# Fitting a nanobody to a DUF6881 domain

A surface that mixes greasy side chains with charged ones poses an awkward chemical problem: a binder has to cover the hydrophobic parts without leaving polar groups buried and unpaired. The target here, a DUF6881 domain-containing protein from Hyphomicrobiales, offered such a surface to a 125-residue nanobody.

Target: MALAVDYIKVGWKQNALDTPLLLYSELDDKRWEVRKVEVFPDGSLGYADRSTPEGTTFLSLEPLPTLLQIALMPEFDAVAITKDEFETIWLKATVRTSEA

Starting nanobody: QVQLQESGGGLVQAGGSLRLSCAASGGALSDLIMGWFRQAPGKEREFVAASGGSSGAAYYADSVRGRFTISRDNAKNTVYLEMNSLKPEDTAVYYCAATVNILYGSFRESGYDFWGQGTQVTVSS

The two are predicted to dock like this:
């Protein structure tokens, strides 16, 4: 069982309507995504976990780089966030989708 | 500059099998996320499968899960799509695509930077 150890939020500095503005990731100790939420320009939310990789979003096919490595990529902003911040957006994505 | 060339398309009867190849040049396959898309006449191009660089992880569209398998040969810098139990609705031009962006996990074609020219697959009943 992979244990979640890090939570990050990445901003993507580009304007394509069908790519996310923000990516929230829950990472295990080897930096594989356990859960992900994508926020799109139209306000819609995509989500994925290991049991639901097929939604509008799927988990990364590679371990994620460190925050410092992402910060060197000019198209991205990256910050650490808390578990509570991640859970808030996760509930928005999963509750809103199931109630539609 | 990464360049991709598909091959292996053709005419096949329903229930049959076909293997597509996508040869990459100008970049190592191990540095790329590779995807297959397809476009039937009069329809938008749709996601088929994607594979991670060194991890072997793969995702498939629901319509092909269990029938198609994406695989790679890093020594030959080639990715494959093994298509089994083919149906007439699998008829399409199949495109190989690639990206270096590992942060983006969407099914959307806009997440892929490099594209091949396509190979036709026709499944007759």

Every structure and binding outcome below is a prediction from modeled complexes, with nothing measured. Residues are numbered sequentially along each chain, not by an antibody scheme. Each mutant was built from, and compared with, the best design so far, called the template.

The first template engaged the target's Phe58 to Glu62 stretch through CDR2, while CDR3 reached the target's Trp12, Ile70 and Phe76.

## 1. Positions 50 and 105

Ala50 to Tyr with Gly105 to Pro was predicted to be detrimental to binding. In CDR2, Ala50 had grazed the target's Leu61; in CDR3, Gly105 had made a backbone hydrogen bond with the target's Phe58. Proline lacks an amide hydrogen, but with no reliable pose, neither edit could be blamed.

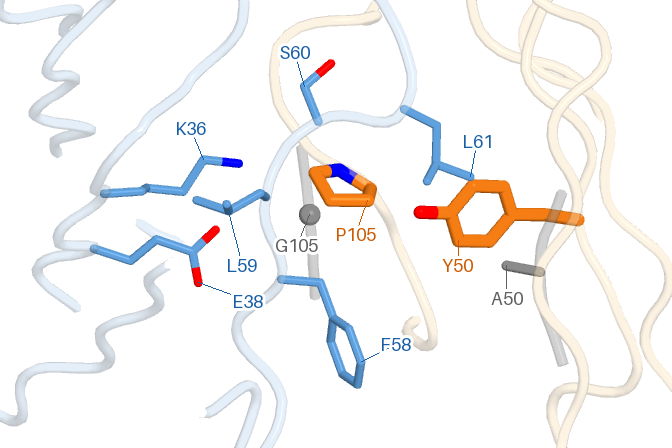
Gly105 to Pro and Ala50 to Tyr near the target's Phe58 and Leu61, with old side chains gray, new ones orange and target residues blue. Only one of the repeated predictions is pictured each time, with dashes for its possible hydrogen bonds; the text goes by what most predictions agree on, which may be fewer bonds.

## 2. Positions 50 and 59

Ala50 to Tyr plus Tyr59 to Arg hindered predicted binding. Tyr59 had lain against the target's Pro53, Phe58, Leu59 and Leu61, hydrogen-bonding to the Leu59 backbone. The model could not confidently place this mutant.

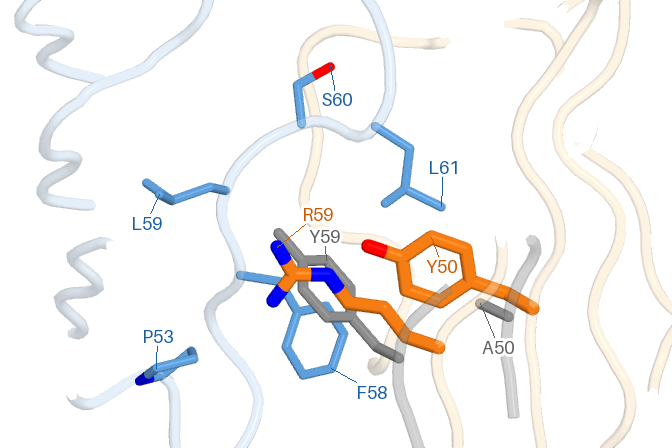
Tyr59 to Arg and Ala50 to Tyr beside the target's Phe58 and Leu61.

## 3. Positions 55, 59 and 104

Modeling suggested that Ser55 to Arg, Tyr59 to Leu and Tyr104 to Asn loosened binding. Ser55 had hydrogen-bonded to the target's Leu61 backbone, and Tyr104 had covered its Trp12, Thr19 and Pro20. Losing two aromatic rings may have mattered, though no dependable pose emerged.

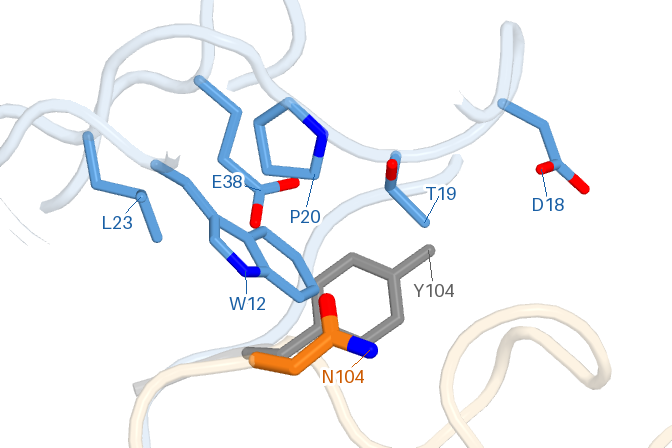
Tyr104 to Asn near the target's Trp12, Thr19 and Pro20.

## 4. Positions 50, 58 and 106

With Ala50 to Met, Ala58 to Tyr and Ser106 to Tyr, the nanobody was expected to bind worse. All three small residues had only brushed the target. Crowding was possible, but the pose was too uncertain to tell.

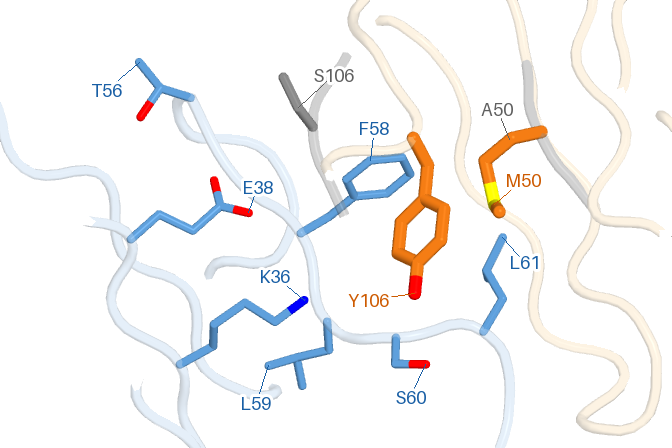
Ser106 to Tyr and Ala50 to Met, laid onto the template's pose, near the target's Glu38, Phe58 and Leu61.

## 5. Position 50

After Ala50 to Tyr alone, predicted affinity fell. No convincing complex formed, suggesting that this template did not accommodate a large ring beside the target's Leu61.

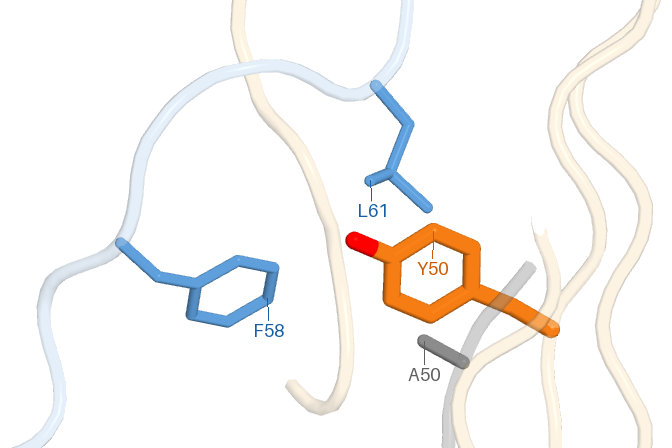
Ala50 to Tyr beside the target's Phe58 and Leu61.

## 6. Positions 52, 57 and 59

Put simply, Gly52 to Arg, Ala57 to Met and Tyr59 to Ile made the modeled nanobody stick less tightly. All three positions had bordered the target's Leu61. Without a trustworthy pose, the cause stayed unresolved.

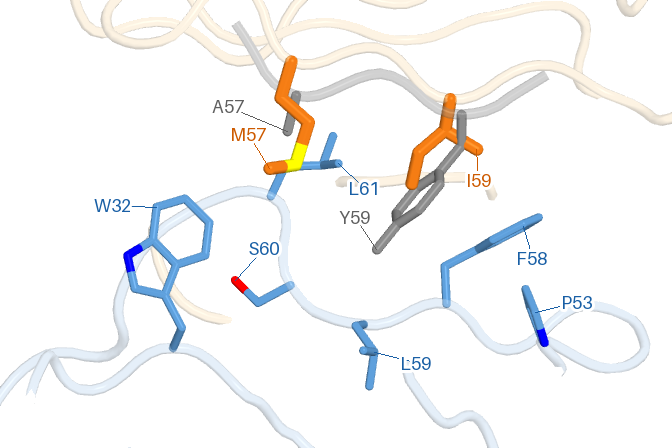
Tyr59 to Ile and Ala57 to Met near the target's Phe58 and Leu61.

## 7. Positions 107 and 110

Phe107 to Leu with Ser110 to Gly was predicted to be about neutral. Leucine kept the target's Phe58, traded Glu54 for Gly55 and Thr56, and made a backbone hydrogen bond with Thr56. Glycine gave up the serine's bond to the target's Asp18. Gains and losses perhaps canceled, and the template stayed.

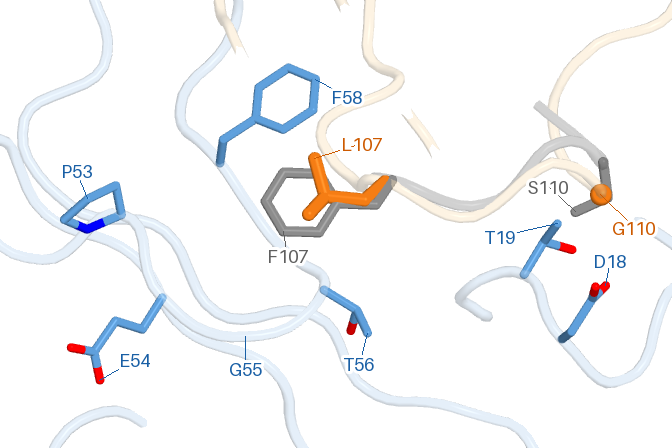
Phe107 to Leu and Ser110 to Gly near the target's Asp18, Thr56 and Phe58.

## 8. Positions 103, 107 and 108

Leu103 to Arg, Phe107 to Tyr and Arg108 to Asn hindered computed binding. Leu103 had nestled among the target's Leu64, Ile70 and Phe76, an unwelcoming place for a charge. That made arginine a suspect, although no firm pose supported the idea.

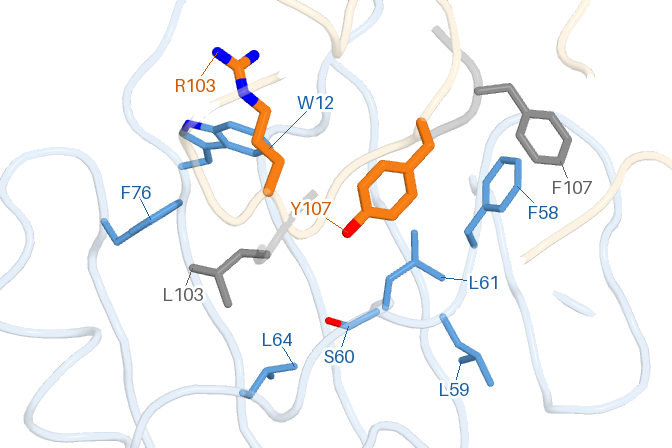
Phe107 to Tyr and Leu103 to Arg near the target's Phe58, Leu64 and Phe76.

## 9. Positions 59, 102 and 108

The modeled complex suggested that Tyr59 to Arg, Ile102 to Pro and Arg108 to Tyr tightened binding. The pose shifted. Where Arg108 had touched the target's Asp18 and Phe40, tyrosine covered Trp12, Thr19, Pro20 and Phe40 and hydrogen-bonded to Glu38, using both ring and hydroxyl.

Arg59 bonded to the backbone of the target's Leu59 and Ser60, while Pro102 made less contact than isoleucine had. No edit could claim sole credit, and all three entered the template.

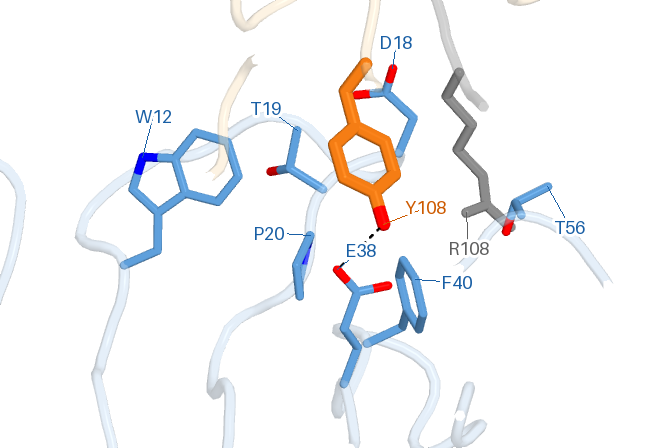
Arg108 to Tyr among the target's Trp12, Pro20, Glu38 and Phe40.

## 10. Position 107

With Phe107 to Tyr, the nanobody was expected to bind worse. Phenylalanine now lay along the target's Phe58 through Leu61, whereas tyrosine kept only Phe58. Its hydroxyl found no partner, and the binder's Arg59 lost its bonds to the target backbone.

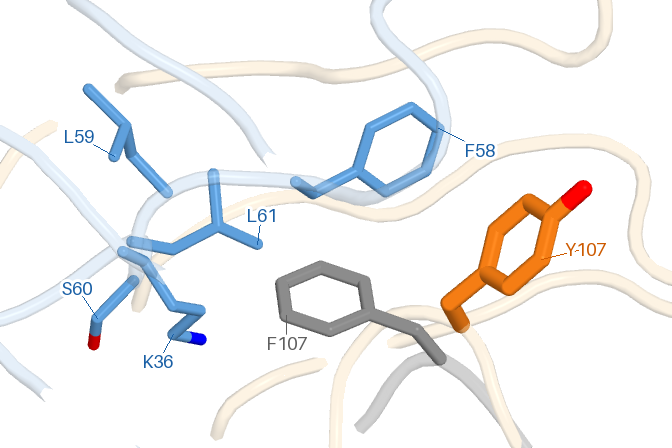
Phe107 to Tyr beside the target's Phe58 through Leu61.

## 11. Positions 50 and 107

Ala50 to Tyr with Phe107 to Tyr brought a predicted loss in affinity. Tyr50 did rest on the target's Leu61, but Tyr107 reached only its Thr57 and Phe58, again without a hydrogen bond. The binder's Phe47 also left the target's Phe58.

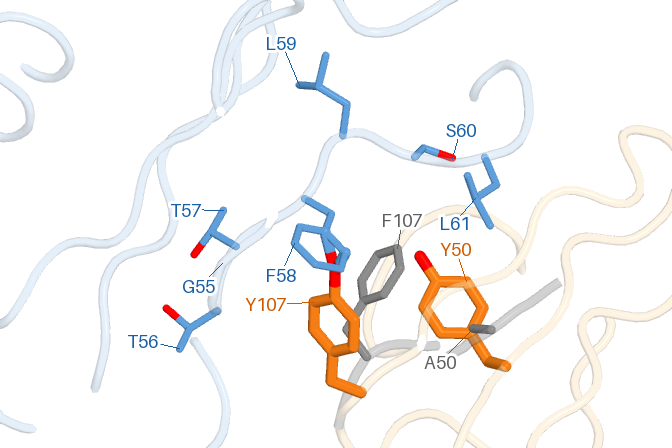
Phe107 to Tyr and Ala50 to Tyr near the target's Thr57, Phe58 and Leu61.

## 12. Positions 28 and 107

Ala28 to Thr with Phe107 to Tyr made the modeled nanobody stick less tightly. Position 28, in CDR1, had no steady contact either way. Tyr107 hydrogen-bonded to the target's Thr56 backbone and Thr57, which apparently did not repay leaving Leu59 through Leu61.

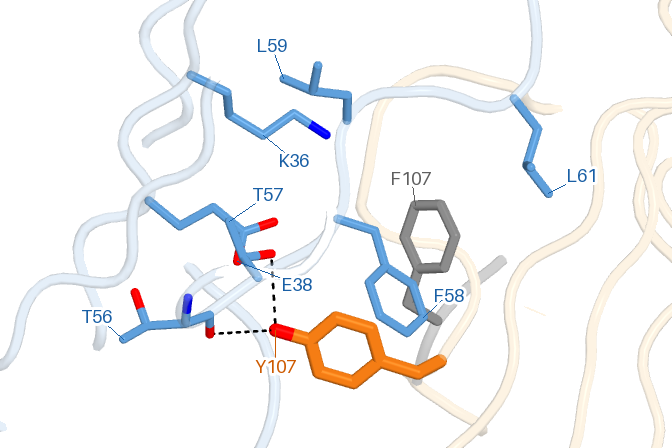
Phe107 to Tyr near the target's Thr56, Thr57 and Phe58.

## 13. Positions 104 and 107

Tyr104 to Pro with Phe107 to Tyr was predicted to benefit binding. Proline kept the target's Trp12, Leu23 and Phe76 but released Val10 and Lys36. Tyr107 now hydrogen-bonded to the target's Lys36, Glu38 and Phe58 backbone.

Since Tyr107 alone had hurt this same template, Pro104 made the difference, plausibly by clearing space near Lys36 or reshaping the loop. Both edits were kept.

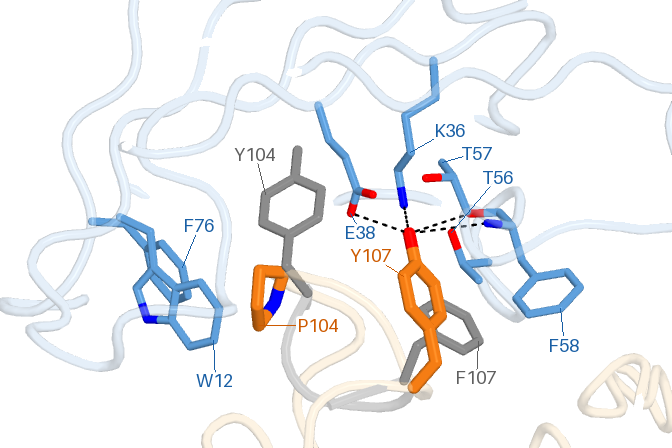
Tyr104 to Pro and Phe107 to Tyr near the target's Trp12, Lys36, Glu38 and Phe76.

## 14. Position 102

Pro102 to Ile severely hindered predicted binding. Both residues touched the target's Glu62 and Pro65, so local contacts did not explain it. Farther along, Tyr107 lost its bond to the target's Lys36, hinting that proline's constrained backbone had been holding CDR3 in shape.

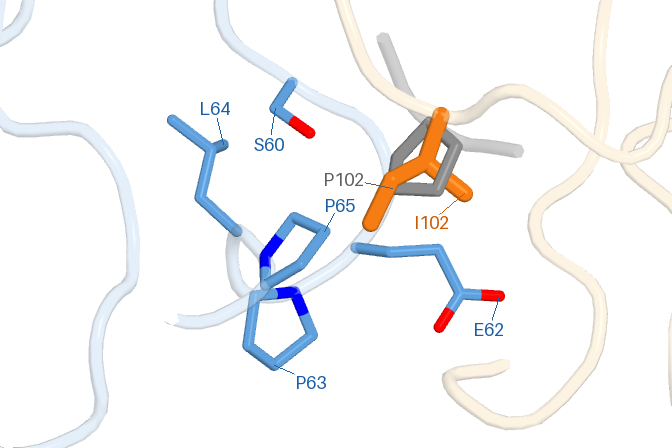
Pro102 to Ile beside the target's Glu62 and Pro65.

## 15. Positions 29, 54 and 105

Modeling suggested that Leu29 to Val, Ser54 to Arg and Gly105 to Pro tightened binding. Position 29 stayed off the interface, and Arg54 kept only the backbone bond of serine's links to the target's Glu62.

Gly105, no longer bonded to the target's Phe58 as it was in mutant 1's template, had merely skimmed Lys36. Proline settled on the target's Trp12 and Leu23, a plausible but unisolated source of the gain. All three edits carried forward.

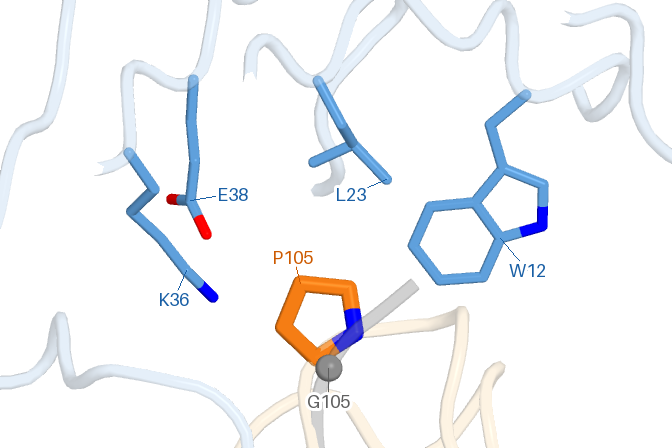
Gly105 to Pro against the target's Trp12 and Leu23.

## 16. Positions 102, 103 and 105

With Pro102 to Val, Leu103 to Ile and Pro105 to Asn, the nanobody was expected to bind far worse. Valine and isoleucine largely preserved their predecessors' contacts. Asn105 abandoned the target's Trp12 and Leu23 for hydrogen bonds to its Glu38 and Thr56 backbone, and Tyr107 again lost its bond to the target's Lys36. Removing two prolines may have slackened the loop.

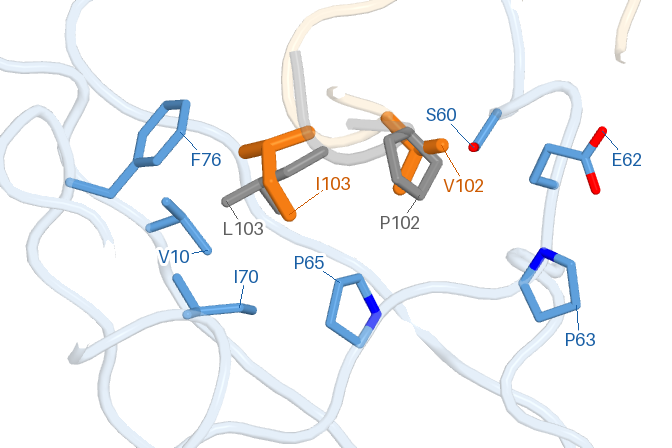
Leu103 to Ile and Pro102 to Val near the target's Glu62, Pro65, Ile70 and Phe76.

## 17. Positions 104 and 107

After Pro104 to Ser and Tyr107 to Trp, predicted affinity dropped sharply. Serine left the target's Trp12 and scarcely reached Phe76. Tryptophan, lacking the hydroxyl, kept only the target's Phe58 and lost the bonds to Lys36 and Glu38. Either edit could have been costly.

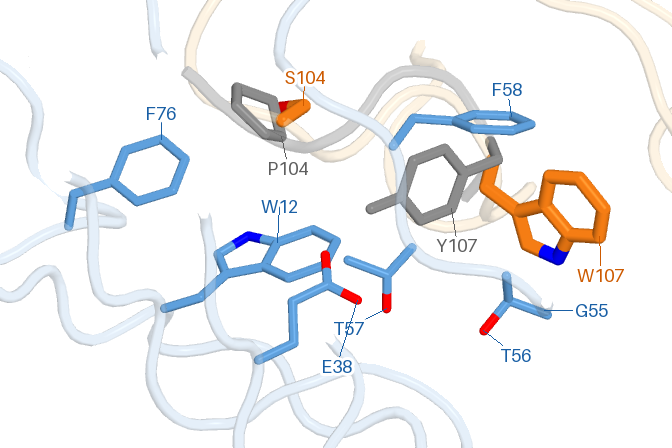
Tyr107 to Trp and Pro104 to Ser near the target's Trp12, Glu38, Phe58 and Phe76.

## 18. Position 50

Ala50 to Tyr made the modeled nanobody stick more tightly, and joined the template. The ring lay on the target's Leu61, which alanine had only grazed. The binder's Ala57 also regained that leucine, and Arg59 its bond to the target's Leu59 backbone. The same edit had hurt in mutant 5, so its value presumably depended on the remodeled interface around it.

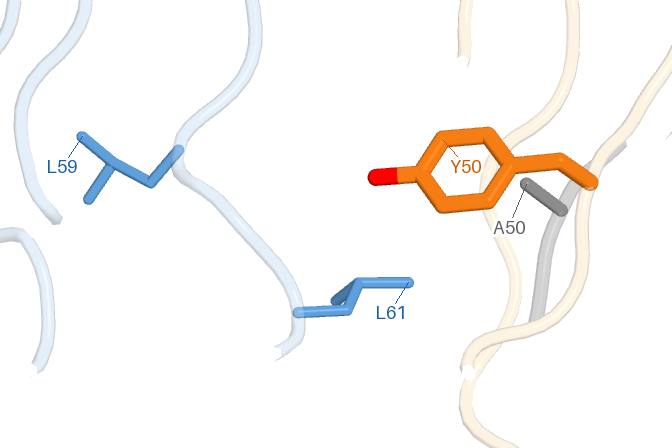
Ala50 to Tyr beside the target's Leu59 and Leu61.

## 19. Positions 103, 105 and 111

Leu103 to Arg, Pro105 to Val and Gly111 to Glu were predicted to be strongly detrimental. Arginine left the target's Val10, Pro65, Ile70 and Phe76 for a salt bridge with its Glu75, and Glu111 brought a like charge near that same glutamate. Val105 kept proline's contacts. Lost hydrophobic burial and repulsion were both plausible causes.

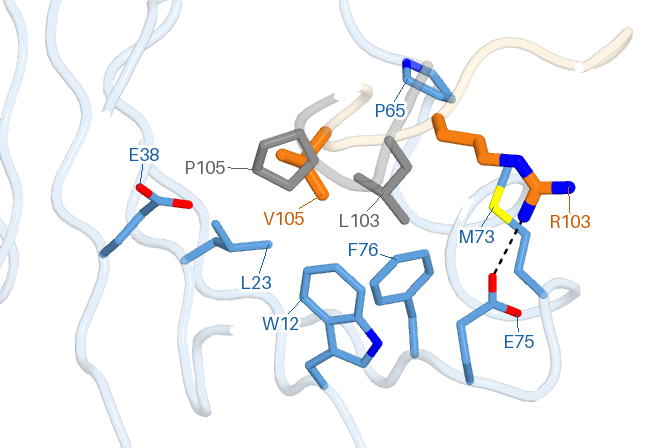
Leu103 to Arg and Pro105 to Val near the target's Trp12, Leu23, Glu75 and Phe76.

## What this target wants

Mutant 18 was the best design, predicted to bind far better than the start, with a confidently modeled interface.

Final nanobody: QVQLQESGGGLVQAGGSLRLSCAASGGAVSDLIMGWFRQAPGKEREFVAYSGGRSGAARYADSVRGRFTISRDNAKNTVYLEMNSLKPEDTAVYYCAATVNPLPPSYYESGYDFWGQGTQVTVSS

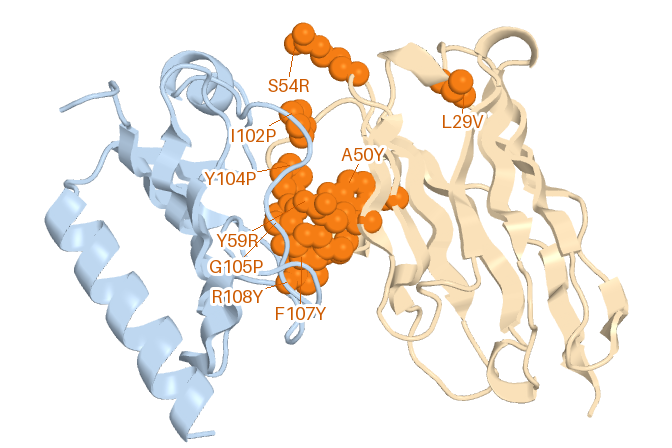
The final complex, with the target pale blue, the binder pale orange and side chains that differ from the start as orange spheres.

The predictions favored a proline-rich CDR3 over the target's hydrophobic patch: Pro102 apparently setting the loop's shape, Leu103 against the target's Val10, Pro65, Ile70 and Phe76, and Pro104 and Pro105 on its Trp12. At the polar edge they favored tyrosines, with Tyr107 bonding to the target's Lys36 and Glu38, and Tyr108 joining it at Glu38 while covering Trp12 and Phe40.

In CDR2, they favored Tyr50 and Arg59 around the target's Leu61, with backbone bonds from positions 53 and 54 to its Glu62.

The models argued against replacing Pro102, and against combinations that put a charge at 103 or small polar residues at 104 or 105. Tyrosines at 50 and 107 were favored only once other residues had changed, so neither should be transplanted on its own.